# A minibinder against an Hpt domain-containing protein

The binder covers a mostly helical surface of an Hpt domain-containing protein from unclassified Betaproteobacteria, where leucine, valine and phenylalanine side chains lie among charged and polar ones. All structures and binding outcomes here are computed predictions, and none has been measured experimentally.

Target sequence: MKSFATVVASEMTRMPPARPHTYNDFDLAAVRDVIGERPDVLLELVMLANKVGGEQMAEVNASAAARDLARLRFAAHNLRNTLTFLHATKAMAVAERVESLATHHEYVIPSELLMQLNVAFEDVLADLSYFFQFES

Starting binder, 78 residues: MKTKLSELIDLIREIFRKNGISEDQFRLFLLVFRAYVERKGNKKNIPRQLFDFFFDFYSGEYDFSDIKKLKKIVKEAE

Predicted starting complex, target first:
Amino acid sequence: MKSFATVVASEMTRMPPARPHTYNDFDLAAVRDVIGERPDVLLELVMLANKVGGEQMAEVNASAAARDLARLRFAAHNLRNTLTFLHATKAMAVAERVESLATHHEYVIPSELLMQLNVAFEDVLADLSYFFQFES
Amino acid sequence: MKTKLSELIDLIREIFRKNGISEDQFRLFLLVFRAYVERKGNKKNIPRQLFDFFFDFYSGEYDFSDIKKLKKIVKEAE
Repeated sequence: MKSFATVVASEMTRMPPARPHTYNDFDLAAVRDVIGERPDVLLELVMLANKVGGEQMAEVNASAAARDLARLRFAAHNLRNTLTFLHATKAMAVAERVESLATHHEYVIPSELLMQLNVAFEDVLADLSYFFQFES
Repeated sequence: MKTKLSELIDLIREIFRKNGISEDQFRLFLLVFRAYVERKGNKKNIPRQLFDFFFDFYSGEYDFSDIKKLKKIVKEAE
């Protein structure tokens, strides 16, 4: 039995090629396949994901700064879930690595990994900014 | 209206709130679930599908009693 996230990811790989803009990580075509031809729903989903994702990234950074591994694990998990709704598989993978390390109770999360997550998330935000400007 | 689906939604909302999950994140969770069910999912046994969707996103071993309450509501709706 496959999880919801696995089912959504596999449907993404079956979609026909999308028209010309190439997003960094946000998979607009895969999201449209899940929700259908519903522009109002798509806009609401992306707006919520943008707001929620930003708050979650801030919580990851705050919990890492506080060296609070349980808090960090939870924040990274939540961010990964939000990225799943955007089919942002590159950022998801980095968030999963942060969650995994925080679960093993390491004393310090590598600053390089946190930087990698922040960069990956900024790429997603740039994608959403393009979406709001040109495709909403 | 006090349907079993409504009770399940309310309990999931409370579980999210207790675990520090924001109201906007809960709304996003429900939005995705509704969109999925309407397009890809089975329109029967919606309480069960909501529980399964919640379980994919539930991150913990936190309140076992909350999980028991969810399962009871799902069983009563079947």

Each design mutates the incumbent, the best binder so far.

## L31Q

Binder L31, in helix 2, rests against target E44 and L45. Glutamine is predicted to weaken binding greatly. The binder cannot be placed reliably, perhaps because an amide suits target L45 poorly.

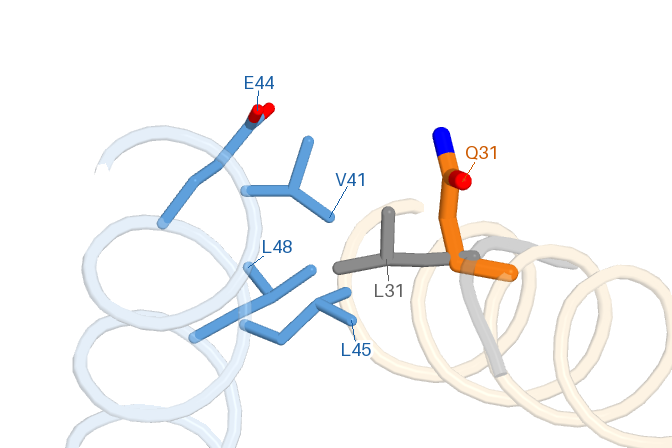
L31Q (old side chain gray, new orange) beside target V41, E44, L45 and L48 (blue). Only one of the repeated predictions is pictured each time, with dashes for its possible hydrogen bonds; only those that persist from model to model count as bonds in the text.

## V32K

Binder V32, also in helix 2, touches target F4, L45 and F85. Predicted binding is sharply reduced. No dependable arrangement emerges, plausibly because lysine brings bulk and charge into a nonpolar site.

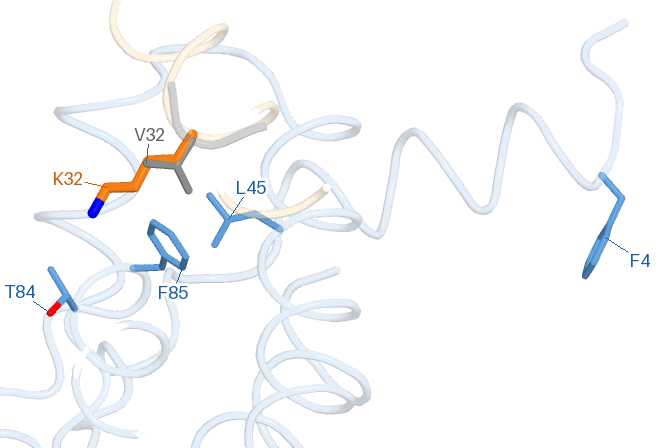
V32K with target F4, L45, T84 and F85.

## Y36N

Further along helix 2, binder Y36 lies against target F4 and V34. Predicted binding is essentially unchanged, and the incumbent stays. Asparagine only grazes target V34, so the ring seems dispensable.

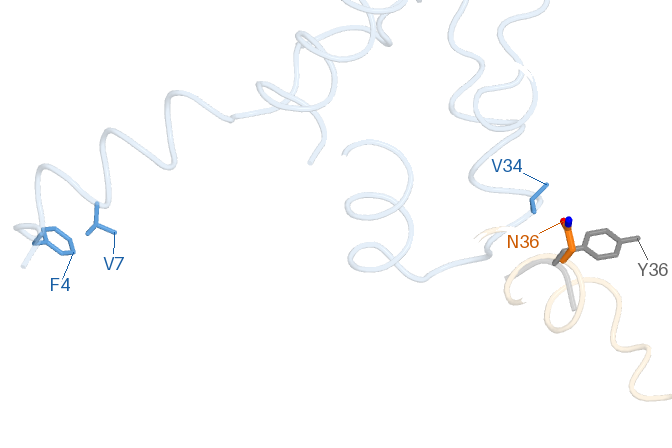
Y36N with target F4, V7 and V34.

## L31F

Phenylalanine replaces the binder leucine next to target E44 and L45. This is predicted to destabilize the complex severely. The ring also reaches target V41 and L48, but binder V32 loses target L45, suggesting that the bulk disturbs neighboring packing.

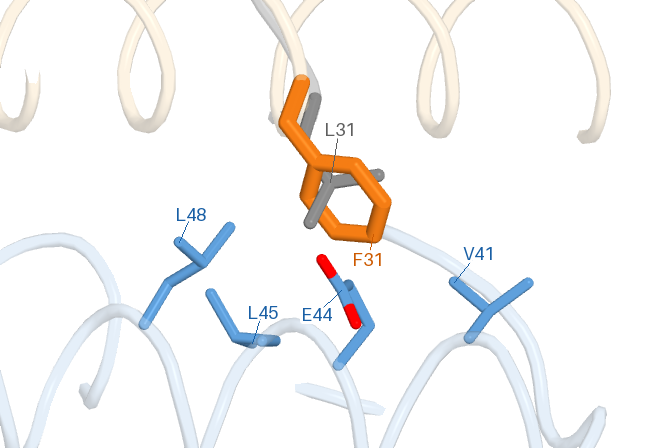
L31F with target V41, E44, L45 and L48.

## L28A+E38Q+F57Y

In helix 2, binder L28 nestles among target L45, L48, A49 and F85, and binder E38 pairs with target R38. Binder F57, in helix 3, meets target N81 and F85. Together the mutations are predicted to diminish binding greatly. The binder's placement becomes uncertain; trimming L28 is a plausible cause, though it is not isolated.

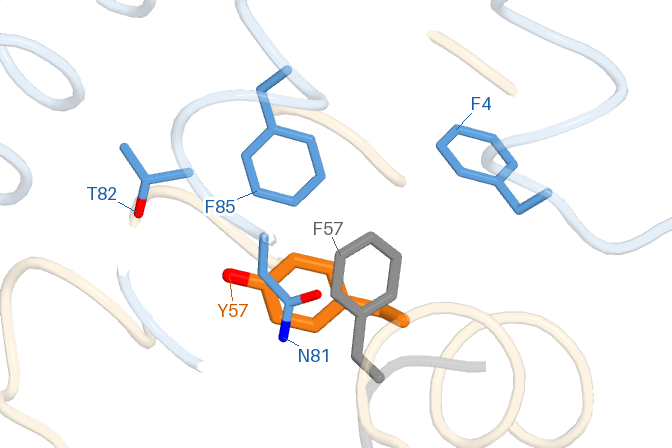
F57Y, overlaid on the earlier design's pose, with target F4, N81, T82 and F85.

## V32A

Alanine shortens the binder side chain facing target F4, L45 and F85. Predicted binding is much reduced. No trustworthy complex is modelled, which suggests that a methyl group cannot fill this site.

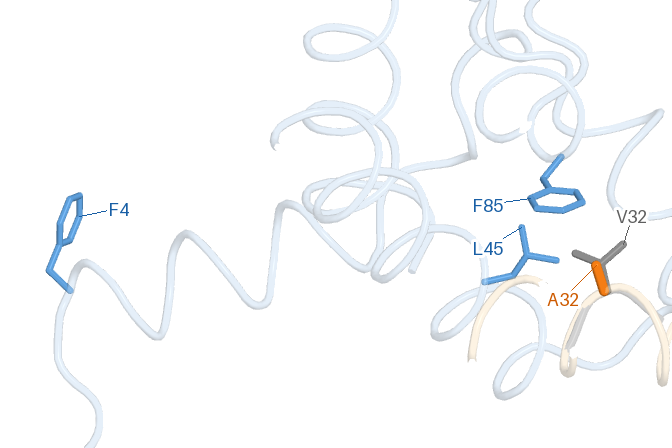
V32A with target F4, L45 and F85.

## Q25S

Early in helix 2, binder Q25 touches target V52 and N78 and hydrogen-bonds to target Q56. Serine is predicted to strengthen binding, and this design becomes the incumbent. Only the V52 contact remains, so the contacts do not explain the gain.

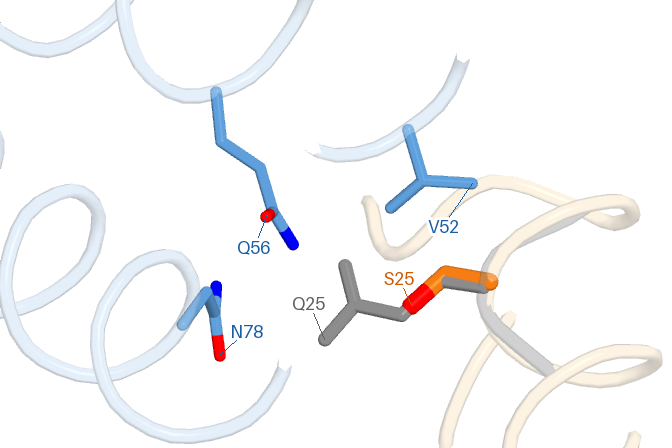
Q25S with target V52, Q56 and N78.

## R39D

Late in helix 2, binder R39 hydrogen-bonds to the backbone of target D33 and lies along target V34, I35 and G36. Aspartate is predicted to weaken binding. It keeps only I35, and binder K40 loses its salt bridge to target D33. A short acid probably cannot replace arginine's reach or hydrogen-bond donors.

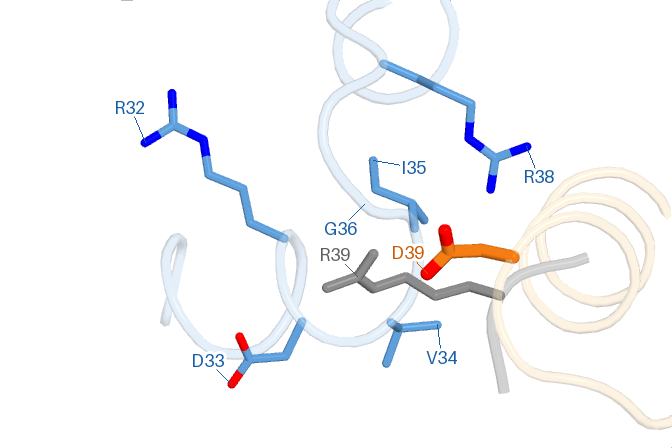
R39D with target D33, V34, I35 and G36.

## D56H

Binder D56, in helix 3, has no consistent target contact in the incumbent. With histidine, predicted binding is improved, and the mutation is carried forward. H56 also lacks a lasting partner, but binder E61 now touches target H77, while nearing the like-charged target E99. The benefit may be indirect.

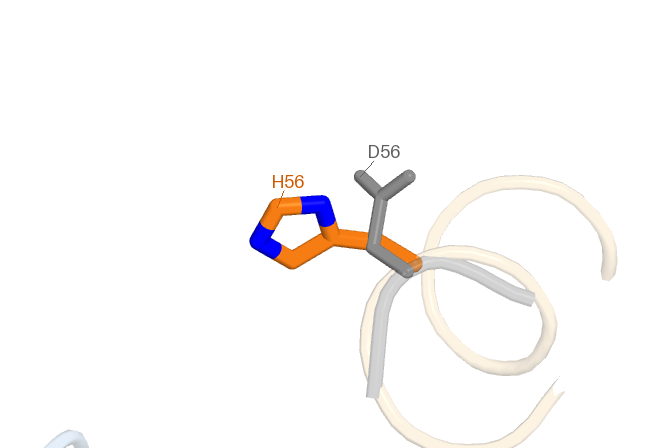
D56H, with no target residue near enough to draw.

## A35S

Binder A35, in helix 2, touches target I35 and makes a backbone hydrogen bond to target R38. Serine leaves predicted binding about the same and is not kept. It still meets I35, so a small polar group appears tolerable.

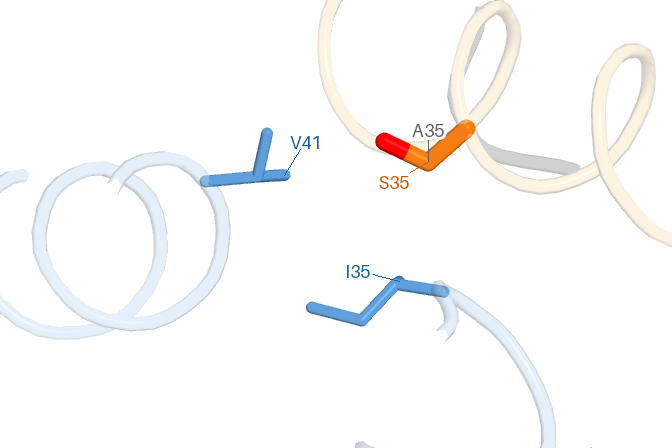
A35S, with the old binder overlaid on the new pose, beside target I35 and V41.

## A35L+Y36F+E38K

Binder A35 contacts target I35 and R38, binder Y36 touches target V34, and binder E38 forms a salt bridge with target R38. The combination is predicted to destabilize the complex. Leucine adds target V41, phenylalanine disengages, and lysine puts a positive charge beside target R38. Binder L28 and V32 both lose target L45. Repulsion or crowding could be responsible.

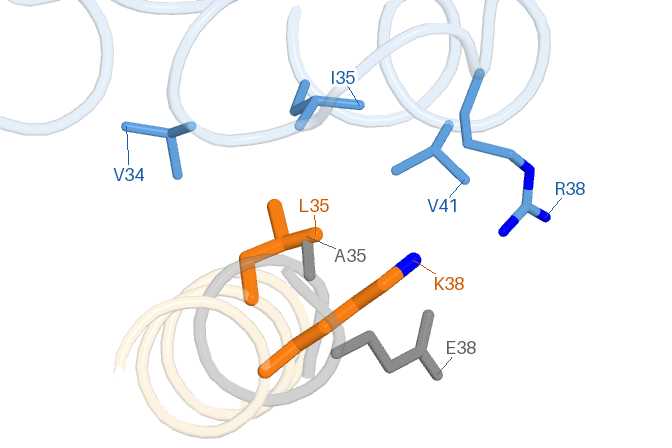
A35L and E38K with target V34, I35, R38 and V41.

## L31F+F53Y+F57L

Binder L31 adjoins target E44 and L45. In helix 3, binder F53 touches target F85, and binder F57 covers target N81, T84 and F85. Predicted binding is greatly reduced. Binder L57 misses target T84, and as binder F31 reaches target L48, binder D24 and R27 lose it. Given its earlier result alone, L31F may account for much of the loss.

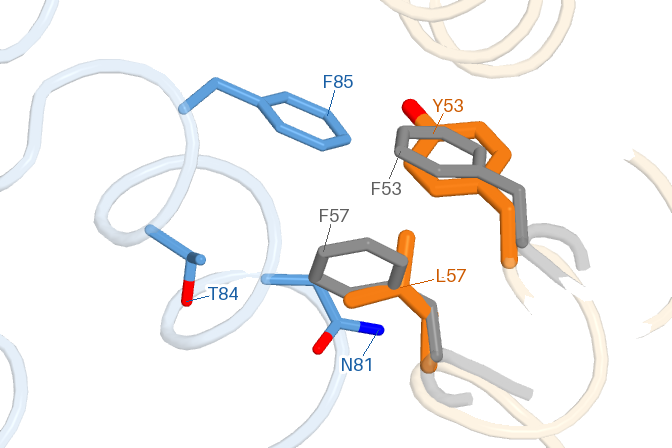
F57L and F53Y with target N81, T84 and F85.

## F29N+V32I+E38Y

In helix 2, binder F29 brushes target F85, binder V32 meets target L45 and F85, and binder E38 pairs with target R38. These mutations are predicted to weaken binding severely. Asparagine contacts F85 and isoleucine keeps valine's partners, but tyrosine lies against R38 without a salt bridge. Binder E61 also loses target F74 and H77. No single cause can be assigned.

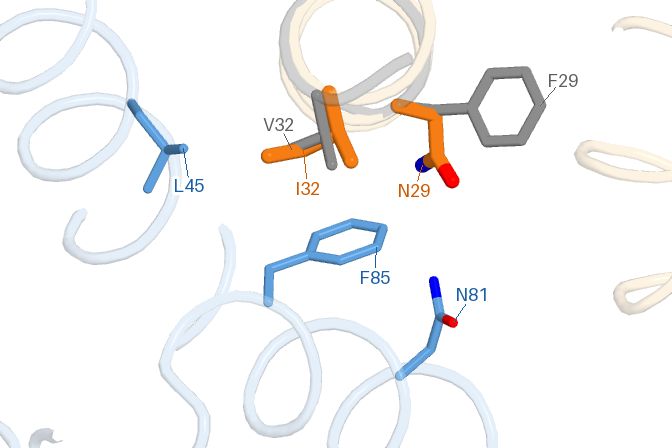
V32I and F29N with target L45, N81 and F85.

## N19Y+L28W+R39H

Binder N19, in helix 1, skims target F74. Binder L28 sits among target L45, L48, A49 and F85, while binder R39 follows target D33 through G36. The set is predicted to diminish binding sharply. Tyrosine settles against F74, histidine retains arginine's contacts, and tryptophan adds target T82 and a hydrogen bond to the L45 backbone. However, binder F57 loses target T84 and F85, possibly displaced by the large indole.

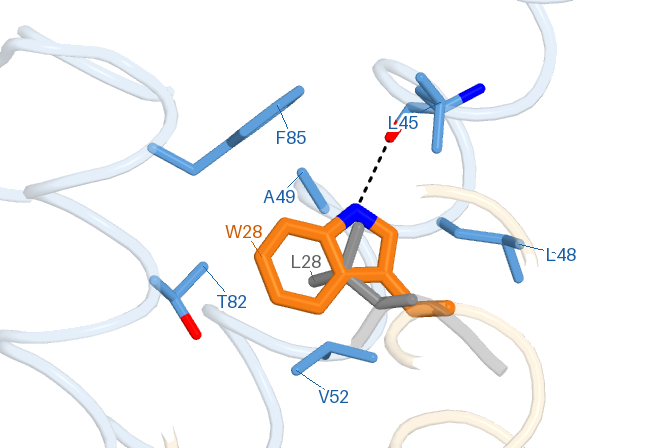
L28W with target L45, L48, A49, T82 and F85.

## V32T

Threonine swaps a methyl for a hydroxyl where binder V32 touches target L45 and F85. Predicted binding is reduced. Only the F85 contact survives, suggesting that the site needs valine's nonpolar character as well as its shape.

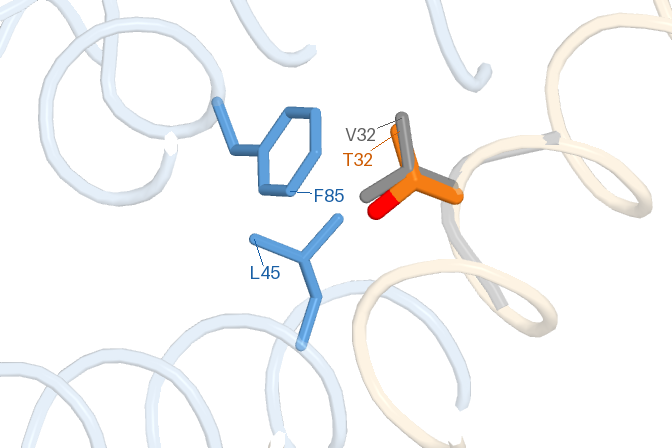
V32T with target L45 and F85.

## Y36I+V37A+G60P

Binder Y36 touches target V34, whereas binder V37 in helix 2 and G60 in a loop have no persistent target partners. The trio is predicted to boost binding and joins the incumbent. Isoleucine keeps V34, and the other two remain out of steady contact. Binder S59 gains target F74 and H77, and binder Y62 gains target F74, although salt bridges to target E44 and D33 disappear. Proline may steady the loop, but its contribution is not isolated.

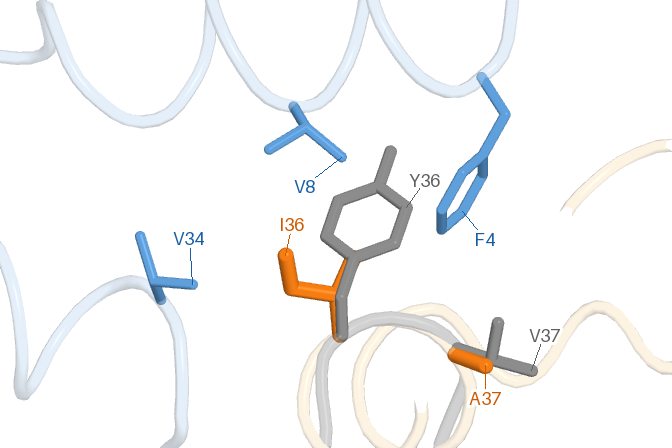
Y36I and V37A, with the old binder overlaid on the new pose, beside target F4, V8 and V34.

## L31M+F33L+Q49T

Binder L31 contacts target E44 and L45; binder F33 in helix 2 and Q49 in helix 3 have no regular target contacts. This design is predicted to destabilize the complex greatly. Methionine adds target V41, but binder S25, V32 and I36 lose target V52, L45 and V34, respectively. Helix 2 may shift, through either the longer side chain or changes within the binder.

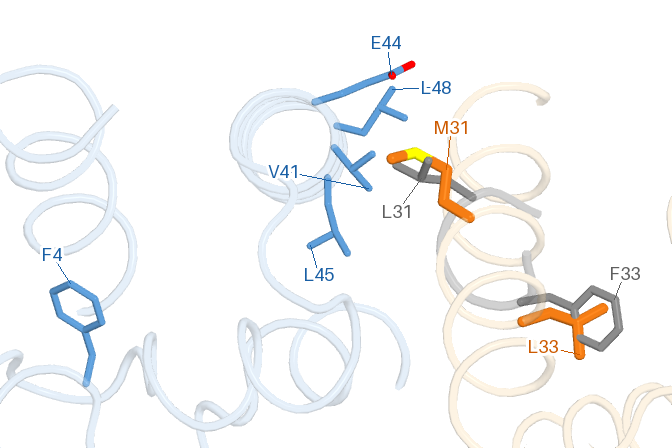
L31M and F33L with target F4, V41, E44, L45 and L48.

## The resulting complex

The best design is Q25S+Y36I+V37A+D56H+G60P, and its predicted binding is greatly improved over the start.

Final sequence: MKTKLSELIDLIREIFRKNGISEDSFRLFLLVFRAIAERKGNKKNIPRQLFDFFFHFYSPEYDFSDIKKLKKIVKEAE

Its interface is modelled with confidence. Helix 2 crosses target L45 and L48, helix 3 meets target F85, and the following loop reaches target R73, F74 and H77.

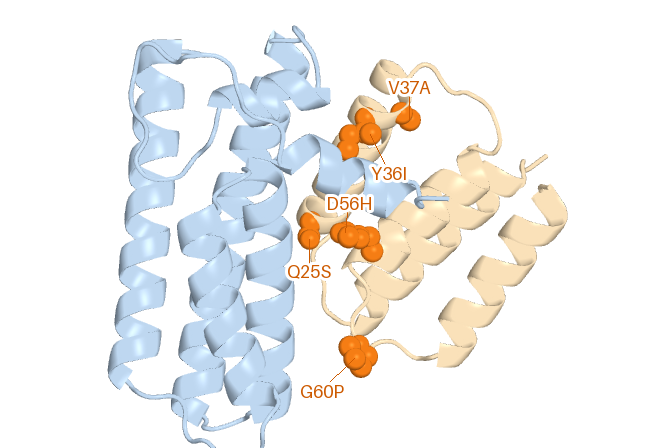
The final complex, target pale blue and binder pale orange, with mutated side chains as orange spheres.

## What this target wants from a binder

The predictions favor closely fitted nonpolar side chains around target L45 and F85: leucine at binder positions 28 and 31, valine at 32, and phenylalanine at 53 and 57. The evidence is firmest for 31 and 32, since the others change only in combinations. Polarity or an aromatic ring at 31 is disfavored, as are alanine, threonine and lysine at 32. Larger residues in this patch often gain contacts while their neighbors lose them.

At the edges, the predictions favor serine over glutamine at binder position 25, arginine over aspartate at 39, and histidine over aspartate at 56. They probably also favor a small residue at 35 and an acid at 38, facing target R38. Binder position 36 needs no ring, and the favored Y36I+V37A+G60P combination comes with added loop contacts to target F74 and H77.